The nanobody studied here covers a largely hydrophobic surface of a DUF3303 domain-containing protein, where helices lie beside the edge of a strand.

Target: MVKATILVPVKDNDGRPFEWEAWQELQQRLLQFGGYTDGGLVAGAWESEGRVYQDENRQFIIALSSWRDVPRFLDLAEWVRVRFRQEAVYIEIAGIPEILAG

Starting nanobody: QVQLVESGGGLVQPGGSLRLSCAASGSLSSMFLVGWYRQAPGEQRESVASMFANGNTIYADSVKGRFTISRDNAKNTVALQMNSLKPEDTAVYYCHAVRIVNNFFRFYWGQGTQVTVSS

In silico complex, binder last:
Amino acid sequence: MVKATILVPVKDNDGRPFEWEAWQELQQRLLQFGGYTDGGLVAGAWESEGRVYQDENRQFIIALSSWRDVPRFLDLAEWVRVRFRQEAVYIEIAGIPEILAG
Amino acid sequence: QVQLVESGGGLVQPGGSLRLSCAASGSLSSMFLVGWYRQAPGEQRESVASMFANGNTIYADSVKGRFTISRDNAKNTVALQMNSLKPEDTAVYYCHAVRIVNNFFRFYWGQGTQVTVSS
């Protein structure tokens, strides 16, 4: 089992909430992994090019059966990026340091 | 900011071979994952082969033993060697890369190259 987490912003770049349909579509896709945990709202901050950004996100957690499912999870993440109009997506995958250590 | 350009597609008979290549404008050696996807008409885009930064690979079951992904960091390319091609392999093949910076994932796609396996 590989724990995977995705953070999805609650508001678009203009500060407007995303439509109900977007969240329903996300829930359907998360269920295809056999189920998910809704981790609720989390607040984050990050820095890019000298500027600090702060944002509220919804946290979703799934269990991948194995590392073989990582590309399929990344497919979900890319769908989230496009559907929620983001340039990048915050993801945590258990074992990233081992993947990068090679 | 990363551009991916595929080459090597074409028409081939069943049982034949093709080698796809993907050139990148940014460093592929720093990518979390590089890989190949394909999409046949009327179907969803699917992962074909992926290579993580540590060199570990994952293949779709339908291509295991027939396709090989490789990366050349000096030439900044990723390639897909496709052997024993079948009509079912007919699709547009896309180069794909994923960059990670502080757990933020960025996704890059090429424009695609057509592979047609037909008598």
């Amino acid at each position: 089992m590989v724990k995977a987490t995705i953070l999805v912003p609650v508001k678009d770049n203009d500060g407007r909430p995303f439509e109900w349909e977007a969240w329903q579509e996300l829930q359907q896709r998360l269920l295809q992994f056999g189920g998910y945990t809704d981790g609720g709202l989390v607040a984050g901050a990050w820095e890019s090019e000298g500027r600090v950004y702060q944002d509220e996100n919804r946290q979703f957690i799934i269990a991948l059966s194995s590392w073989r499912d990582v590309p399929r999870f990344l497919d979900l993440a890319e769908w989230v990026r496009v559907r929620f109009r983001q340039e990048a997506v915050y993801i945590e995958i258990a074992g990233i340091p081992e993947i990068l250590a090679g | 900011q990363v551009q991916l350009v595929e080459s090597g597609g074409g028409l081939v008979q069943p049982g034949g071979s093709l080698r796809l290549s993907c050139a990148a404008s940014g460093s592929l050696s720093s990518m979390f994952l590089v890989g190949w996807y394909r999409q046949a008409p009327g179907e969803q885009r699917e992962s074909v082969a992926s290579m993580f930064a540590n060199g570990n690979t994952i293949y779709a079951d339908s291509v295991k033993g027939r396709f090989t992904i490789s990366r050349d960091n000096a030439k900044n390319t990723v390639a897909l060697q496709m052997n024993s091609l079948k009509p079912e392999d007919t699709a547009v093949y896309y180069c794909h890369a994923v960059r990670i910076v502080n757990n933020f994932f960025r996704f890059y796609w090429g424009q695609g190259t057509q592979v047609t396996v037909s008598s």

All structures and binding effects here are computed, not measured. Numbering is sequential along each chain, not by an antibody scheme. Mutated positions are always the nanobody's, and the residues they touch are the target's.

What follows from I to L at position 58, against target R68 and P71, and N to S at position 102, which grazes Y90?

Prediction: The rank hardly moves, so the start remains the running best. L58 adds W67, while S102 stays peripheral.

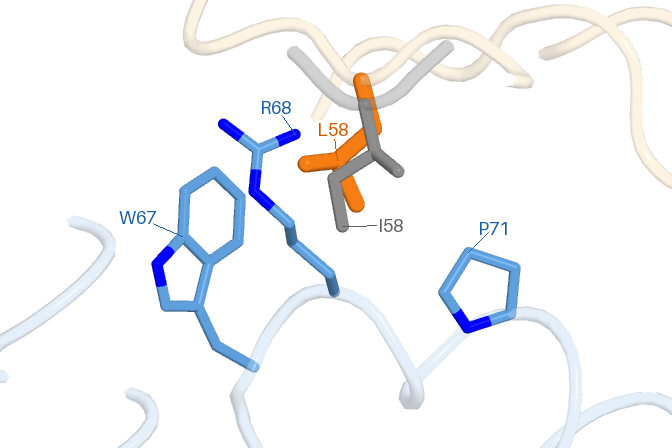
I to L at position 58, old side chain gray and new orange, with target W67, R68 and P71 in blue. Here and below, any dashes link polar atoms that lie close in one sampled model; only those that persist from model to model count as bonds in the text.

What about I to V at position 58, on that same patch, with F to Y at position 104, which touches W46, A88 and Y90?

Prediction: This design ranks better and becomes the running best. V58 adds W67, Y104 leaves W46, and nanobody L33 and S50 meet P71. The helix may sit more snugly, though neither mutation is isolated.

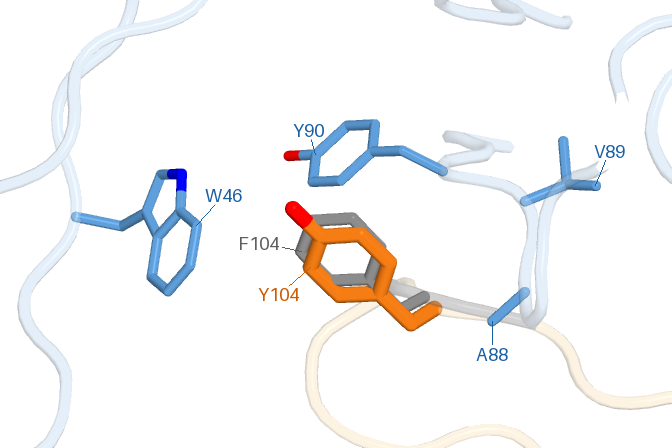
F to Y at position 104, with target W46, A88 and Y90.

Nanobody A53 rests on L100, and N56 on W67. How do A to Q at position 53 and N to G at position 56 fare?

Prediction: The design ranks far worse. No reliable pose emerges, so contacts cannot explain why.

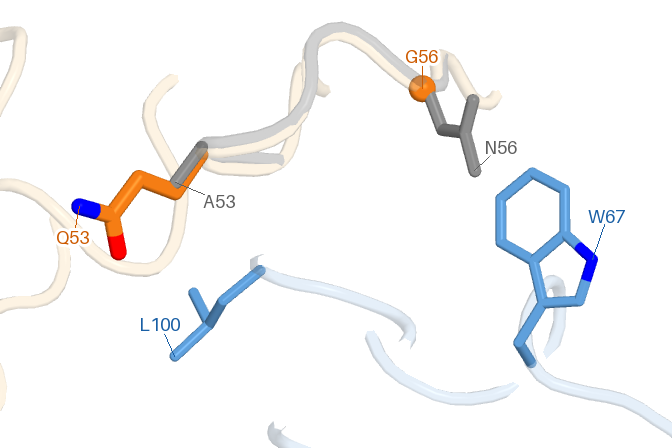
A to Q at position 53 and N to G at position 56, overlaid on the earlier pose, with target W67 and L100.

Nanobody F105 touches L74 and I91 and pairs with V89's backbone, while R106 touches A88. What do F to V at position 105 and R to F at position 106 do?

Prediction: The modelled interaction gets stronger, and both mutations join the running best. V105 keeps I91 and the pairing, F106 covers A88, and nanobody W109 settles against E78. Valine's preference for strands may help, as may a nonpolar neighbor for A88.

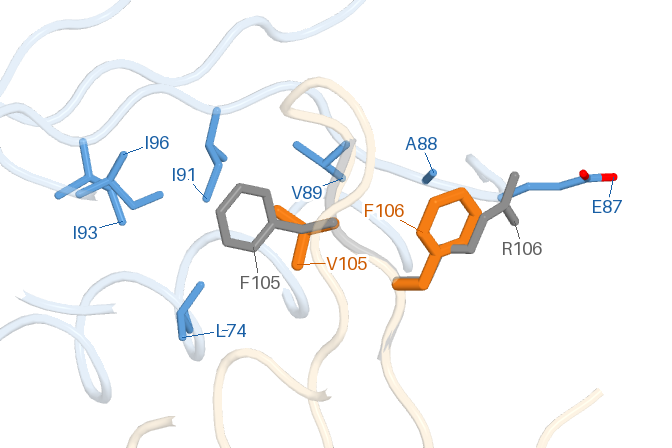
F to V at position 105 and R to F at position 106, with target A88, V89 and I91.

What comes of A to L at position 53, beside L100, and V to A at position 58, against W67, R68 and P71?

Prediction: It ranks worse. L53 gains no partner, and A58 only grazes W67 and R68, probably leaving that patch underfilled.

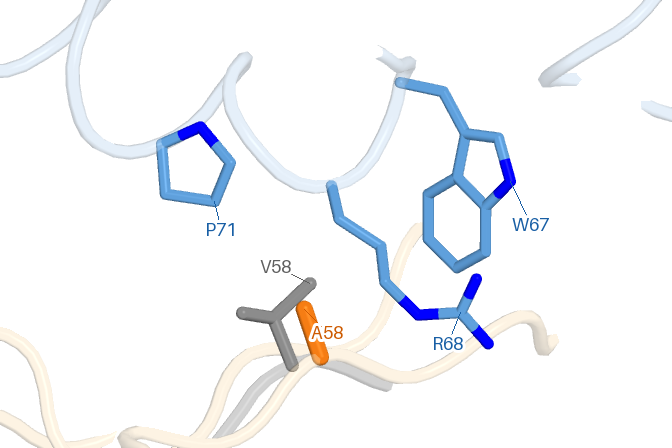
V to A at position 58, with target W67, R68 and P71.

Nanobody F32 touches V70, L74, I96, I99 and L100, and N54 hydrogen-bonds to the E98 and I99 backbone. What about F to M at position 32 and N to Q at position 54?

Prediction: The rank is similar, and the running best stays. M32 keeps only L74, and Q54 has no lasting contact. Nanobody L33 reaches L74, perhaps compensating in part.

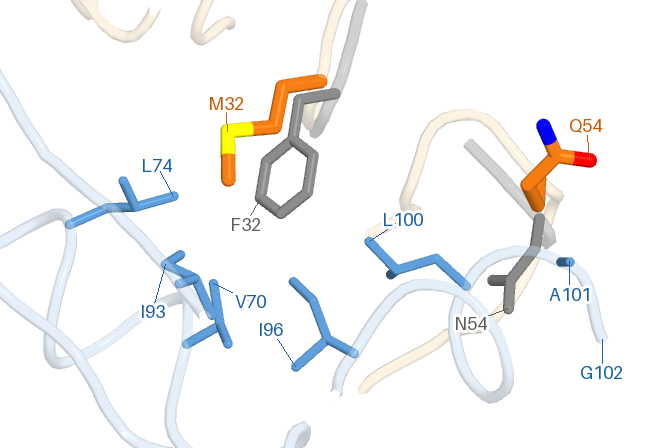
F to M at position 32 and N to Q at position 54, with target V70, L74 and L100.

Nanobody N103 lies on Y90 and, like N54, bonds to target backbone, here at I91. How do N to I at position 54 and N to W at position 103 fare?

Prediction: The modelled interaction gets far weaker. I54 touches E98 and I99 without hydrogen bonds, and W103 adds E92 but loses one bond to I91. Removing both amides may leave target backbone groups unsatisfied.

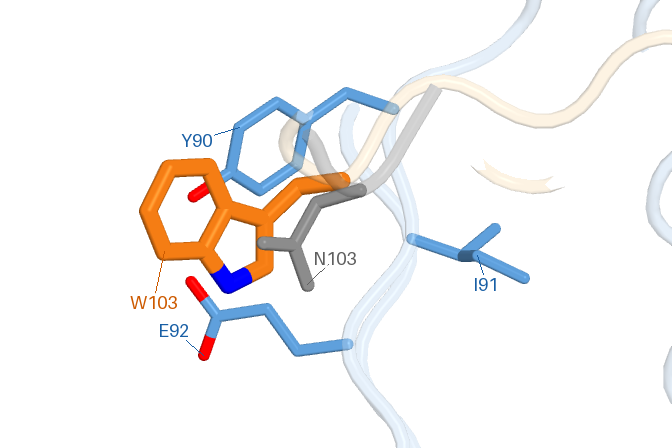
N to W at position 103, with target Y90, I91 and E92.

With nanobody V105 and F106 now in place, what happens on repeating A to Q at position 53, beside L100, and N to G at position 56, beside W67?

Prediction: This design roughly ties the running best and is not kept. Q53 holds L100, and G56 skims W67. The earlier drop may reflect the different background or an uncertain pose.

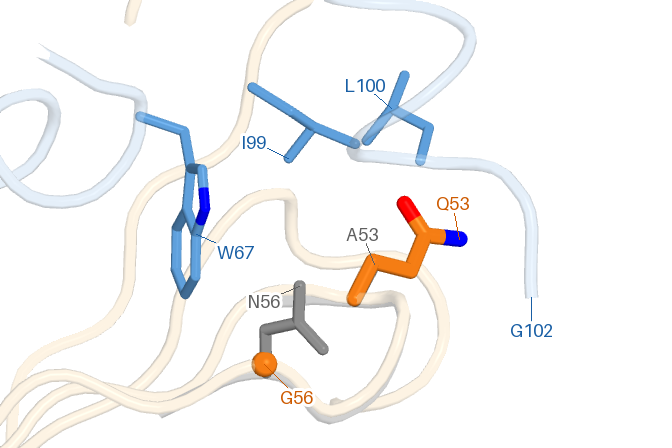
A to Q at position 53 and N to G at position 56, with target W67 and L100.

Nanobody F52 covers W67, V70, P71 and I99, and V105 lies along V89 and I91. What follows from F to V at position 52 and V to N at position 105?

Prediction: The design ranks far worse, with no trustworthy pose. Shrinking one hydrophobic side chain and making another polar plausibly undermines both patches.

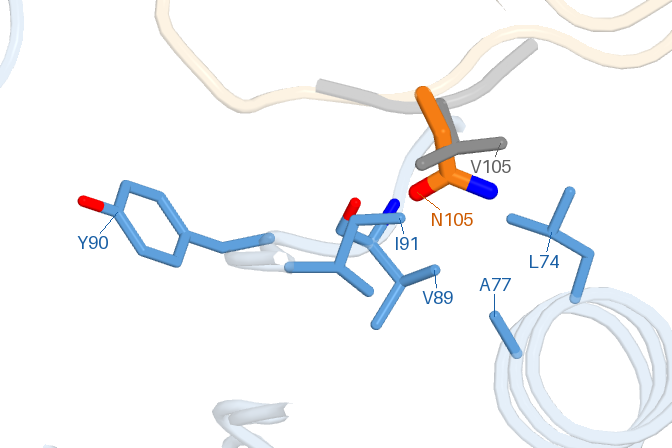
V to N at position 105, with target L74, V89 and I91.

What about N to G at position 56, against W67, with V to F at position 105, against I91?

Prediction: Little changes in rank, and neither mutation is kept. F105 adds L74 and I93, but G56 leaves W67, and nanobody N103 loses a bond to I91. Gains and losses may cancel.

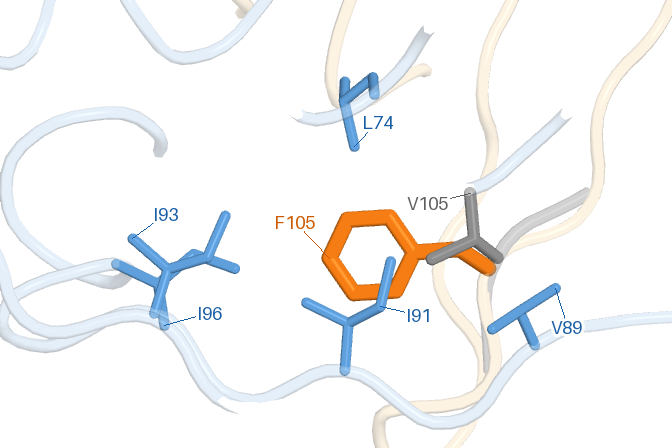
V to F at position 105, with target L74, I91 and I93.

How do I to W at position 100, which grazes I91 and I96, and V to W at position 105, against I91, fare?

Prediction: The modelled interaction gets weaker. Both tryptophans reach I96, and W105 adds L74, I93 and a bond to I91. However, nanobody N103 loses a bond to I91 and nanobody F107 leaves R81, suggesting that the bulk displaces neighbors.

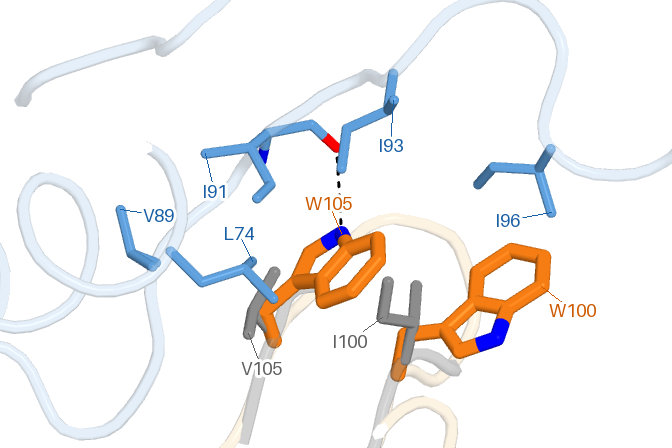
I to W at position 100 and V to W at position 105, with target L74, I91 and I96.

What comes of F to L at position 52, over W67, V70, P71 and I99, and F to Y at position 106, on A88?

Prediction: It ranks about level, leaving the running best in place. L52 retains W67 and I99, apparently enough hydrophobic cover, and Y106 still meets A88.

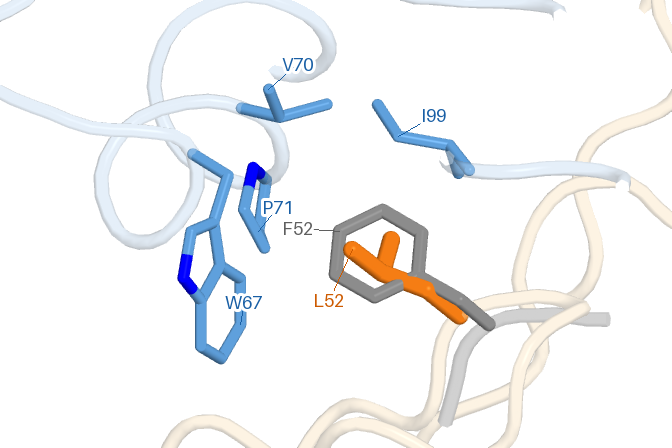
F to L at position 52, with target W67, V70, P71 and I99.

What do A to M at position 53, on L100, and Y to F at position 104, on A88 and Y90, do?

Prediction: The rank holds steady, as does the running best. M53 only brushes the target's tail. F104 keeps both partners, so the hydroxyl seems dispensable.

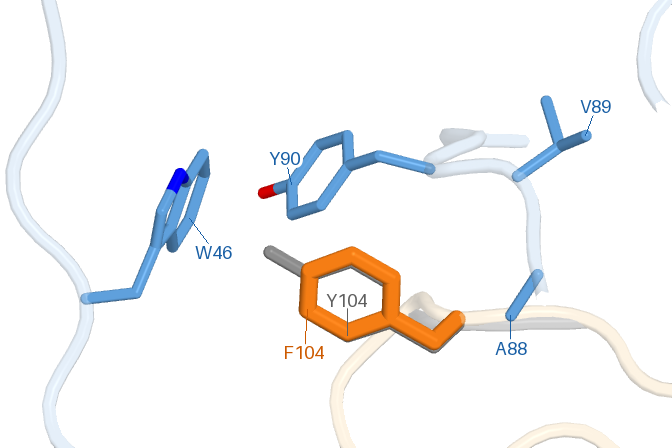
Y to F at position 104, with target A88 and Y90.

What if Y to F at position 104 comes instead with N to G at position 54, which bonds to E98 and I99?

Prediction: The modelled interaction is about as strong, and nothing carries forward. G54 bonds to I99 backbone to backbone, possibly standing in for the amide.

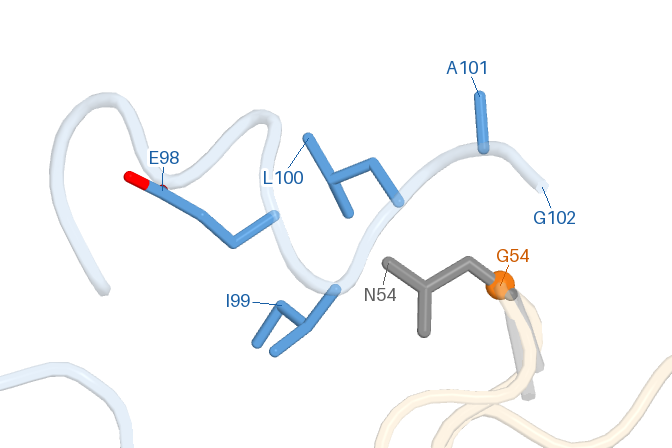
N to G at position 54, with target E98, I99 and A101.

Nanobody F52 and V58 share W67 and P71. What about F to Y at position 52 and V to Y at position 58?

Prediction: This design ranks far worse. Y52 keeps only V70, and Y58 touches R68 and P71. Both lose W67, as does nanobody N56, so the larger, more polar pair probably fits poorly.

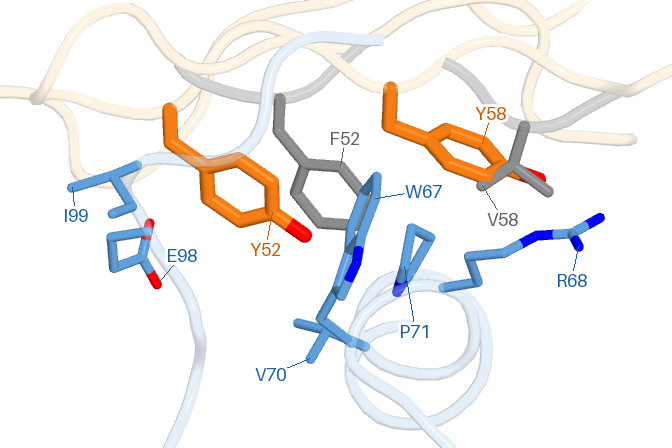
F to Y at position 52 and V to Y at position 58, with target W67, V70 and P71.

Nanobody I100 grazes I91 and I96, while F107 spans L74, A77, E78 and R81. How do I to M at position 100 and F to L at position 107 fare?

Prediction: The rank is essentially unchanged, and the running best stands. L107 keeps only E78, a loss perhaps offset by M100 settling on I91.

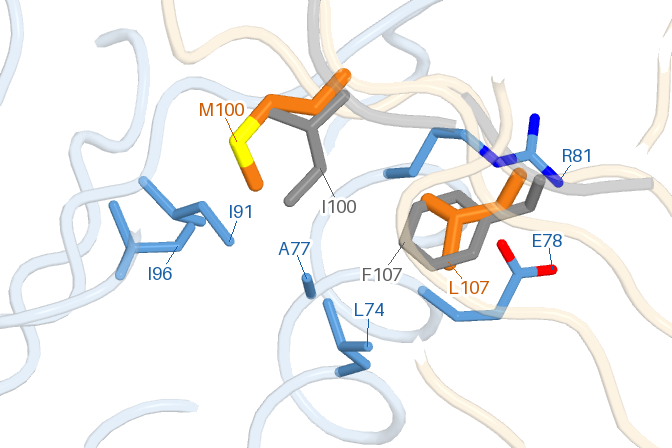
I to M at position 100 and F to L at position 107, with target L74, E78 and I91.

The best design overall is the fourth, which carries V58, Y104, V105 and F106 and ranks far better than the start, with a confidently modelled interface.

Final nanobody: QVQLVESGGGLVQPGGSLRLSCAASGSLSSMFLVGWYRQAPGEQRESVASMFANGNTVYADSVKGRFTISRDNAKNTVALQMNSLKPEDTAVYYCHAVRIVNNYVFFYWGQGTQVTVSS

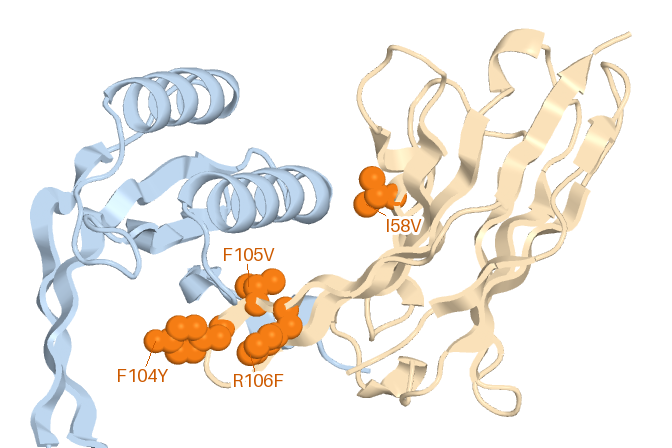
The final complex, target pale blue and nanobody pale orange, with mutated side chains as orange spheres.

The predictions favor hydrophobic cover of the target's helices, supplied by nanobody F32, F52, V58 and F107. Designs with methionine at 32 or leucine at 52, 58 or 107 hold their rank. Nanobody Y37 and W109, never varied, add hydrogen bonds to target D75 and E78.

Along the target's strand, they favor backbone pairing through nanobody positions 103 and 105, with valine or phenylalanine at 105 flanked by aromatics at 104 and 106. Asparagines at 54 and 103 bond to target backbone, though glycine appears to serve at 54.

Because mutations come in pairs, the warnings do too. In the nanobody, the predictions disfavor tyrosines at 52 and 58, valine at 52 with asparagine at 105, and bulky nonpolar residues at 54 and 103. Less sharply, they disfavor alanine at 58 with leucine at 53, and tryptophans at 100 and 105.